Mutating a minibinder against a plasmid stabilization protein

The binder covered a target surface where leucine and phenylalanine side chains on beta strands lay beside a helix, with lysines, arginine and acidic residues around them. The target was a plasmid stabilization protein from the DPANN group, and the binder was a 77-residue minibinder. All structures and outcomes here were predicted by a structural model, and none was verified by measurement.

Target sequence: MFFGKEVRILLKDKAKESYLELKKRKDGEAKSILNSIERIKTILKDNPQYGDPIPKRLIPKEFIKQGIQNLYRVELSNYWRMIYTIEGNKIEIFLFVLNIVDHKEYNKLFGYN

Starting binder sequence: QELSVDNASVLIRGGRVVIVLGDDLYAILEPDGKISVFDWDNPESYLDLTIDELKKLSEENPILKIFYEVLKREGVV

Predicted structure:
């Protein structure tokens, strides 16, 4: 709960695909990343602004075209990152996980190459 | 608490309807009329269902029944 509002955390299509692929893996790296996702999900339920805010000028245009007005990143295990956006109504905060990516995919999303 | 139509969280934005039951169970109805259901604890896949498929499945699944009844309340079915 954050300032009296429940936080609802949902996976969007790309993040859902990544999560399901991780769940199919049986190696220690995947288990470590999944454990960090669970830990971060618990933290975000209490503080959805826990991640690092991404400056609006650095938000990739593909997100802007989708109507996304804020973006956060948070570190997971093994240099993976979770990318999310927050939207609220009067009663609740909806946190949409947009991407769960490794270091290389993260750099591609933000054009750091 | 109790999973029910009255305790469902709903967000309607950009032709999309998001329904959350409790902490870990949600459905998303897309603008093309397809609905998908996700459970964080058991990531079983009900991907890209039509509303008719959801209605049929809801006859045997109390959770899907709640999602279907929320959609009726919101006027989308």
């Amino acid at each position: 709960m954050f300032f009296g509002k429940e936080v609802r955390i949902l996976l969007k299509d790309k993040a859902k695909e990544s999560y399901l692929e991780l769940k199919k893996r049986k190696d220690g790296e995947a288990k470590s990343i999944l454990n960090s996702i669970e830990r971060i999900k618990t933290i975000l339920k209490d503080n959805p602004q826990y991640g690092d805010p991404i400056p609006k000028r650095l938000i990739p245009k593909e997100f802007i075209k989708q109507g996304i007005q804020n973006l956060y990143r948070v570190e997971l295990s093994n240099y993976w990152r979770m990318i999310y956006t927050i939207e609220g109504n009067k009663i609740e905060i909806f946190l949409f996980v947009l991407n769960i990516v490794d270091h290389k995919e993260y750099n591609k999303l933000f054009g750091y190459n | 608490q109790e999973l029910s139509v009255d305790n469902a969280s709903v967000l309607i934005r950009g032709g999309r309807v998001v329904i959350v039951l409790g902490d870990d169970l949600y459905a998303i109805l897309e603008p093309d009329g397809k609905i998908s259901v996700f459970d964080w604890d058991n990531p079983e896949s009900y991907l890209d269902l039509t509303i008719d498929e959801l209605k049929k499945l809801s006859e045997e699944n109390p959770i899907l029944k709640i999602f279907y009844e929320v959609l009726k309340r919101e006027g989308v079915v």

Each step introduced one or more mutations into the best binder so far, called the baseline, and was judged against it.

The first step was Val20Trp. Binder Val20, on the second strand, rested against target Arg8, Leu10 and Phe94. The model predicted impaired binding, and valine stayed. The variant could not be placed reliably on the target, so its contacts were unknown, but the bulky indole may have crowded the site.

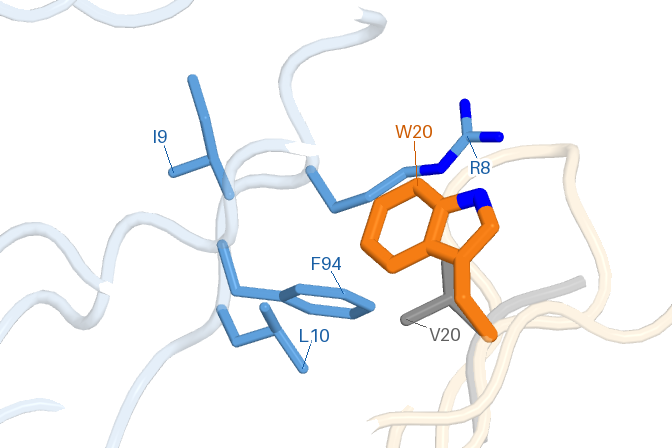
Val20Trp with target Arg8, Ile9, Leu10 and Phe94, showing the old side chain in gray, the new in orange and target residues in blue. Dashes in these pictures mark polar contacts in a single prediction; the description keeps to bonds found in a majority of the models.

Tyr26Met changed a third-strand residue that lay on target Leu10 and hydrogen-bonded to the backbone of target Leu11. The variant showed far poorer predicted binding and was dropped. No dependable binding arrangement emerged. Methionine is hydrophobic, but probably could not replace a flat ring bearing a hydrogen-bonding group.

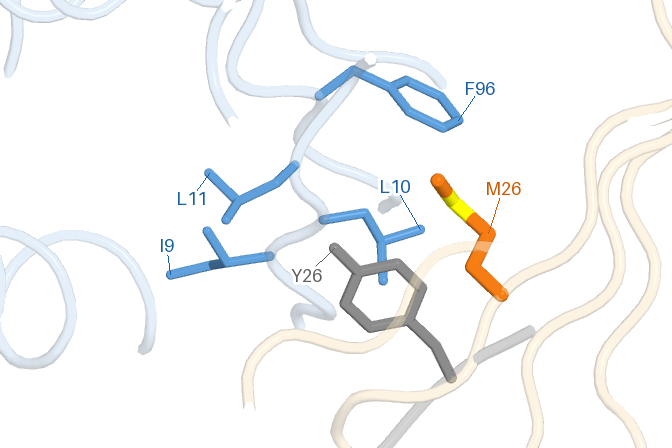
Tyr26Met with target Ile9, Leu10, Leu11 and Phe96.

Val20Ile returned to the valine beside target Arg8, Leu10 and Phe94. Predicted affinity was lower than the baseline's, so valine remained. The model was unsure where this variant sat. Isoleucine adds only a methylene group, which suggested little spare room here.

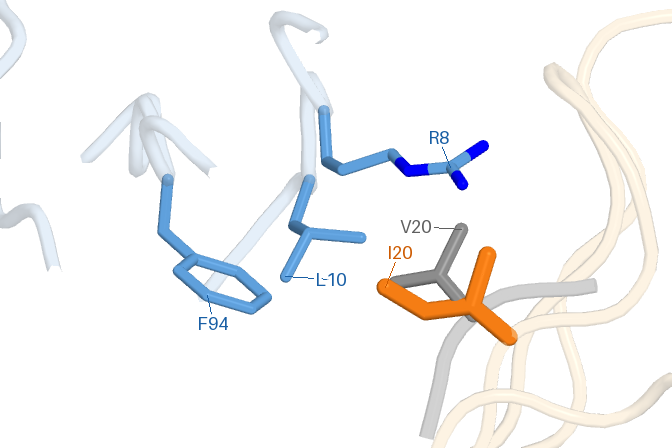
Val20Ile with target Arg8, Leu10 and Phe94.

Ser9Arg replaced a first-strand serine that hydrogen-bonded to target Arg8 and Glu92. Computed affinity after the mutation was reduced, and it was discarded. The complex was too uncertain to interpret, though a long, positive side chain may have been hard to accommodate beside the target's own arginine.

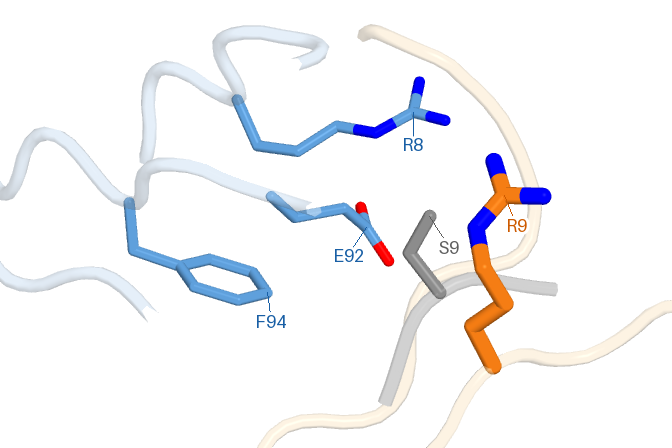
Ser9Arg with target Arg8, Glu92 and Phe94.

Tyr26Lys again replaced the ring that touched target Leu10 and bonded to the Leu11 backbone. For predicted binding, this was strongly detrimental, and tyrosine stayed. No trustworthy placement was found. Lysine can donate hydrogen bonds, but its flexible, charged side chain probably suited the leucine surface poorly.

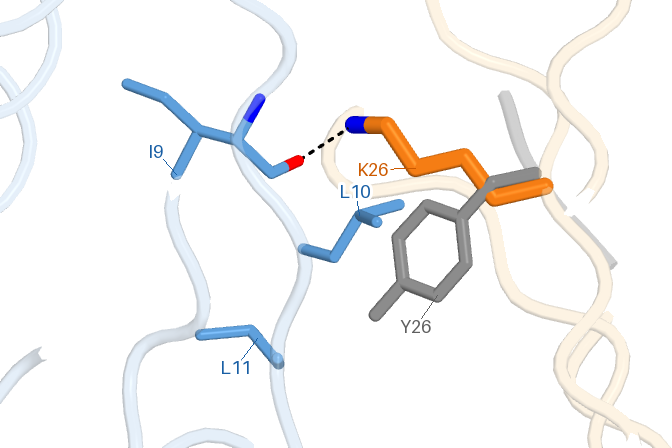
Tyr26Lys with target Ile9, Leu10 and Leu11.

Leu47Asp altered a loop residue that only grazed target Lys16. The model predicted improved binding, and the variant became the baseline. Aspartate formed a salt bridge with that lysine, the likely source of the gain, since it put a complementary charge where a hydrophobic group had done little. Target Leu20 also gained contact with binder Phe38 and lost it with binder Pro43.

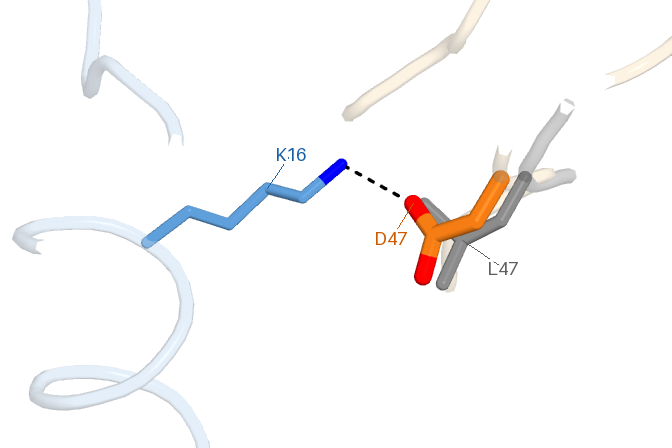
Leu47Asp with target Lys16.

Pro43Leu changed a fifth-strand proline that now leaned on target Lys23. The variant showed poorer predicted binding and was set aside. Leucine touched the same lysine, and binder Ser45 gained a hydrogen bond to target Lys16, so the contacts did not explain the decline.

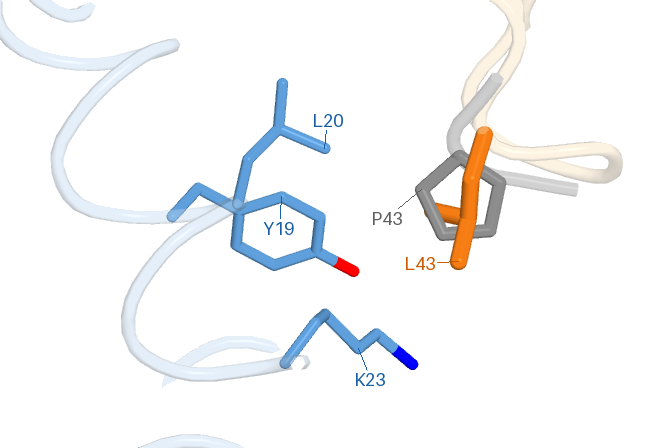
Pro43Leu with target Tyr19, Leu20 and Lys23.

Tyr26His exchanged the ring that met target Leu10 and the Leu11 backbone. Predicted affinity was similar to that of the baseline, which was retained. Histidine kept the backbone hydrogen bond and touched both leucines, suggesting that a smaller polar ring could do tyrosine's job. Elsewhere, binder Val18 gained contact with target Leu10, while the losses included the salt bridge from binder Asp24 to target Lys41.

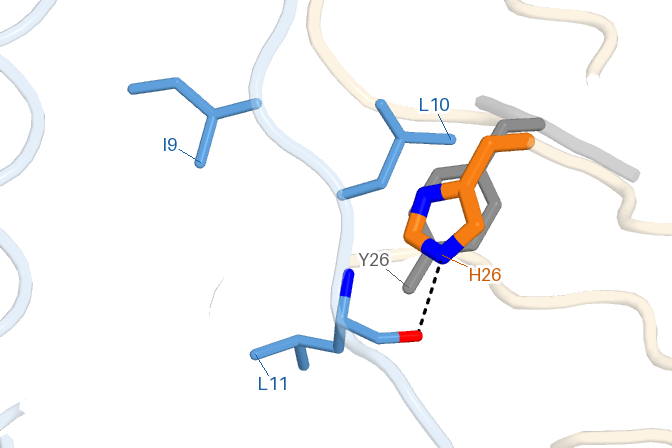
Tyr26His with target Ile9, Leu10 and Leu11.

Tyr26Leu replaced the same tyrosine, still engaged with target Leu10 and Leu11. Modelled affinity was reduced, and the mutation was dropped. Leucine lay against target Arg8 and Leu10 without the backbone hydrogen bond. The binder shifted, and its Ser9 lost its bonds to target Arg8 and Glu92. A hydrogen-bonding ring at position 26 therefore seemed to help hold the binder in place.

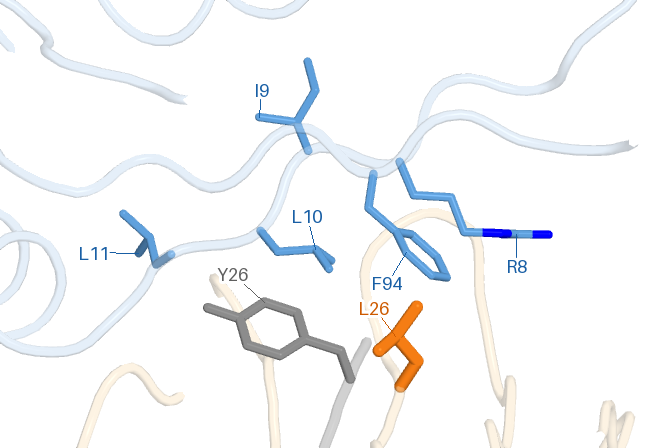
Tyr26Leu with target Arg8, Ile9, Leu10, Leu11 and Phe94.

Asp23Glu+Trp40Ile+Val76Ile changed three loop residues. Binder Asp23 formed salt bridges with target Arg8 and Lys45, near target Glu6. Binder Trp40 bonded to the target's Ile9 backbone and nestled among its Ile9, Leu11, Tyr19 and Lys41, while binder Val76 made no lasting contact. Together, the mutations were predicted to be strongly detrimental and were rejected. Glu23 paired with target Lys41 and Lys45 but approached target Glu38, Ile40 only brushed target Tyr19 and Lys23, and Ile76 remained uninvolved. Losing the indole's packing and hydrogen bond was a plausible cause, though no variant isolated it.

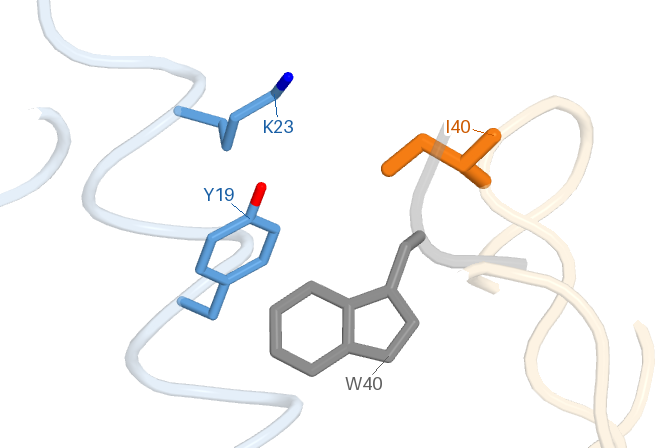
Trp40Ile with target Tyr19 and Lys23, the old binder laid onto the new pose.

Ser9Asp+Arg13Ala+Gly22Asp came next. Binder Ser9 bonded to target Arg8 and Glu92 and touched Phe94, binder Arg13 formed a salt bridge with target Glu87, and the backbone of binder Gly22 bonded to target Arg8. The model predicted greatly impaired binding, and the baseline stood. Asp9 paired with target Arg8 but sat near the negative Glu92, Ala13 touched target Phe94 instead of Glu87, and Asp22 had no stable partner. Repulsion and lost polar contacts may both have contributed.

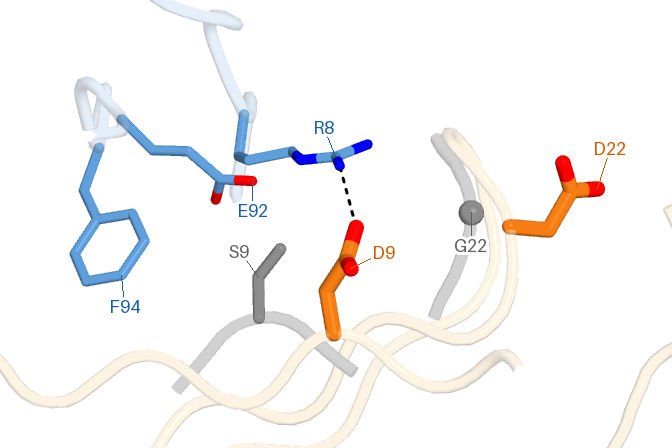
Ser9Asp+Gly22Asp with target Arg8, Glu92 and Phe94.

Val18Ser+Asn42Thr+Pro43Leu changed a second-strand valine lying on target Phe94 and Phe96, a loop asparagine without lasting target contact, and the proline against target Lys23. The variant showed far better predicted binding and became the baseline. Ser18 still touched both phenylalanines, Thr42 remained unengaged, and Leu43 reached target Leu20 as well as Lys23. Binder Leu11 gained contact with target Glu87 and Gly88, binder Arg16 paired with that glutamate, and binder Glu30 moved away from the like-charged target Asp13. The binder may have settled more closely overall. No single mutation could be credited, and Pro43Leu alone had been unfavorable.

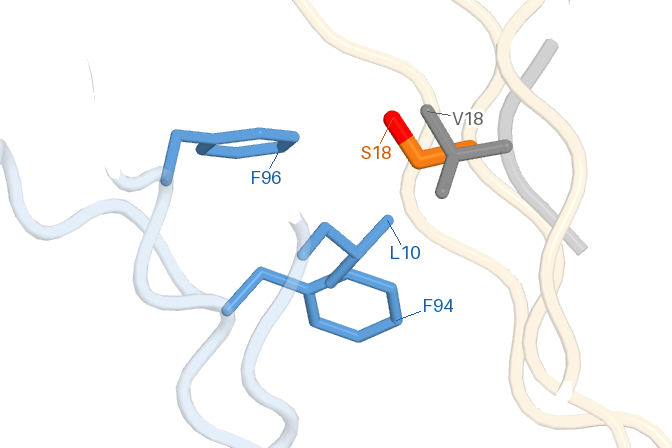
Val18Ser with target Leu10, Phe94 and Phe96.

Tyr26His was then applied to this baseline, where tyrosine touched target Leu10 and Leu11 and bonded to the latter's backbone. Predicted affinity was higher, and histidine was carried forward. It made the same contacts as tyrosine. Binder Ser45 gained packing against target Lys16, while salt bridges from binder Arg16 to target Glu87 and binder Asp23 to target Arg8 disappeared. These changes did not clearly explain the gain, but the effect of a previously neutral mutation evidently depended on the surrounding sequence.

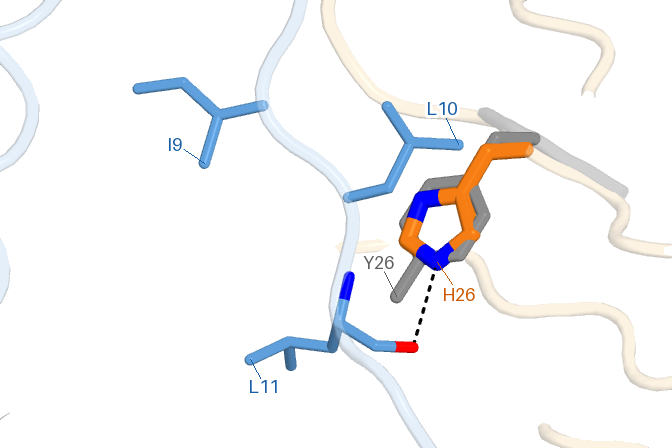
Tyr26His with target Ile9, Leu10 and Leu11.

Asp23Ser altered a loop residue that by now only skimmed target Lys45. Computed affinity was essentially unchanged, and aspartate stayed. Serine made the same marginal contact, suggesting that the charge mattered little in this baseline.

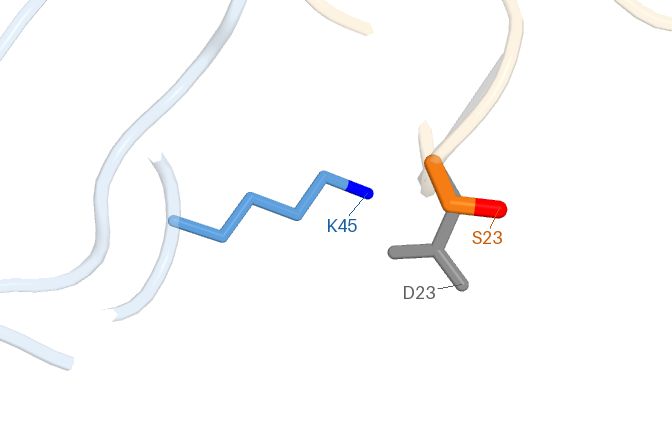
Asp23Ser with target Lys45.

Asp47Val replaced the aspartate that paired with target Lys16 and lay near target Asp13. As far as modelled binding went, this was highly detrimental, and it was rejected. The variant had no reliable placement. The salt bridge apparently outweighed any repulsion from the neighboring acid, consistent with aspartate's earlier advantage over leucine.

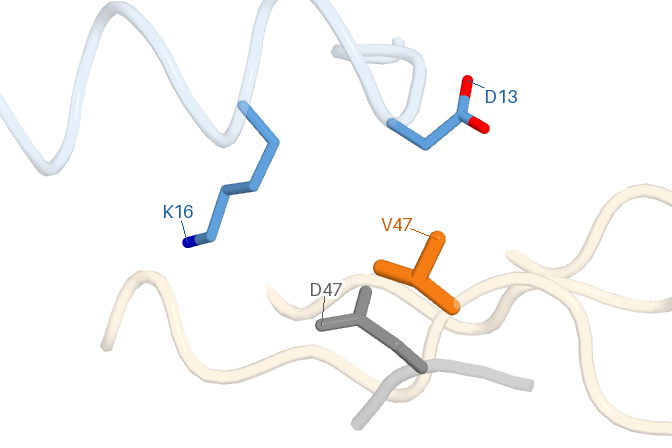
Asp47Val with target Asp13 and Lys16.

Phe38Leu changed a fourth-strand ring that spanned target Leu11, Lys16, Tyr19 and Leu20. The model predicted impaired binding, so phenylalanine was kept. Leucine reached only target Leu11 and Lys16, and the hydrogen bonds lost included that from binder Trp40 to the target's Ile9 backbone. The broader ring was probably needed to bridge the target's strand and helix.

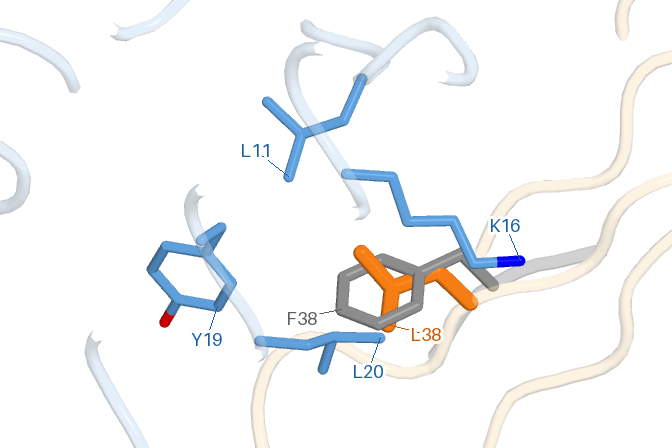
Phe38Leu with target Leu11, Lys16, Tyr19 and Leu20.

Ser9Asp, now alone, replaced the serine bonded to target Arg8 and Glu92. The variant showed far poorer predicted binding and was dropped. Aspartate formed a salt bridge with the arginine but pressed against the glutamate. Repulsion between the acids likely outweighed the attraction, illustrating why every neighbor of a new charge matters.

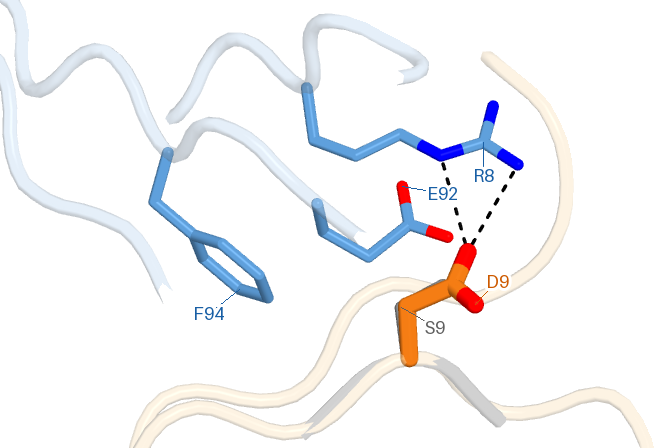
Ser9Asp with target Arg8, Glu92 and Phe94.

Ser9Ala removed the hydroxyl from the same serine between target Arg8 and Glu92. Predicted affinity was similar to the baseline's, and serine stayed. Alanine simply touched the arginine, so being small and uncharged seemed to matter more here than hydrogen bonding.

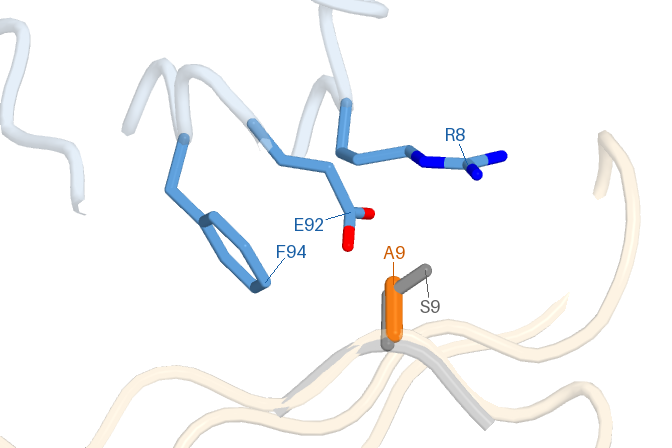
Ser9Ala with target Arg8, Glu92 and Phe94.

The best design overall carried Val18Ser+Tyr26His+Asn42Thr+Pro43Leu+Leu47Asp. It was predicted to bind far better than the starting binder, with a confidently modelled interface.

Final binder sequence: QELSVDNASVLIRGGRVSIVLGDDLHAILEPDGKISVFDWDTLESYDDLTIDELKKLSEENPILKIFYEVLKREGVV

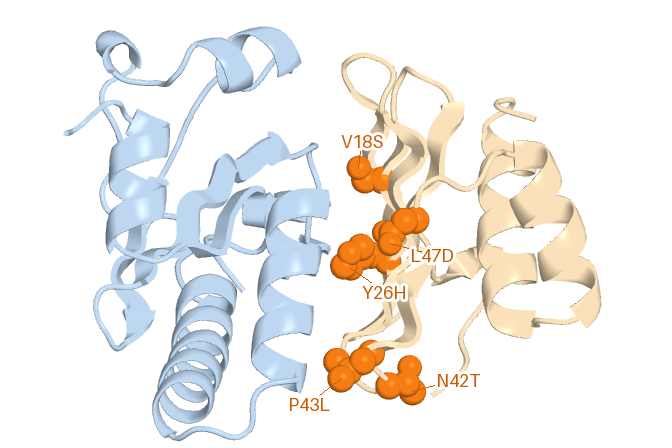
The final complex, with the target in pale blue, the binder in pale orange and side chains that differ from the start as orange spheres.

Against this target, the predictions favored a hydrogen-bonding ring at binder position 26, covering target Leu10 and reaching the Leu11 backbone. Histidine served best in the final setting, while methionine, lysine and leucine had fallen short of tyrosine. Along the target's helix, they favored phenylalanine at binder position 38 and aspartate at 47, facing target Lys16. Binder Trp40 and Arg13 also appeared to carry the interface, although neither was changed alone, and binder Ser18, Thr42 and Leu43 were supported only as a set.

Over the target's strands, the preferred design kept binder Leu11 on target Phe94 and Phe96, a compact valine at position 20, and a small, uncharged residue at position 9. The predictions argued against extra bulk at 20, a charge of either sign at 9, loss of the ring at 26 or 38, and a hydrophobic side chain in place of the acid at 47.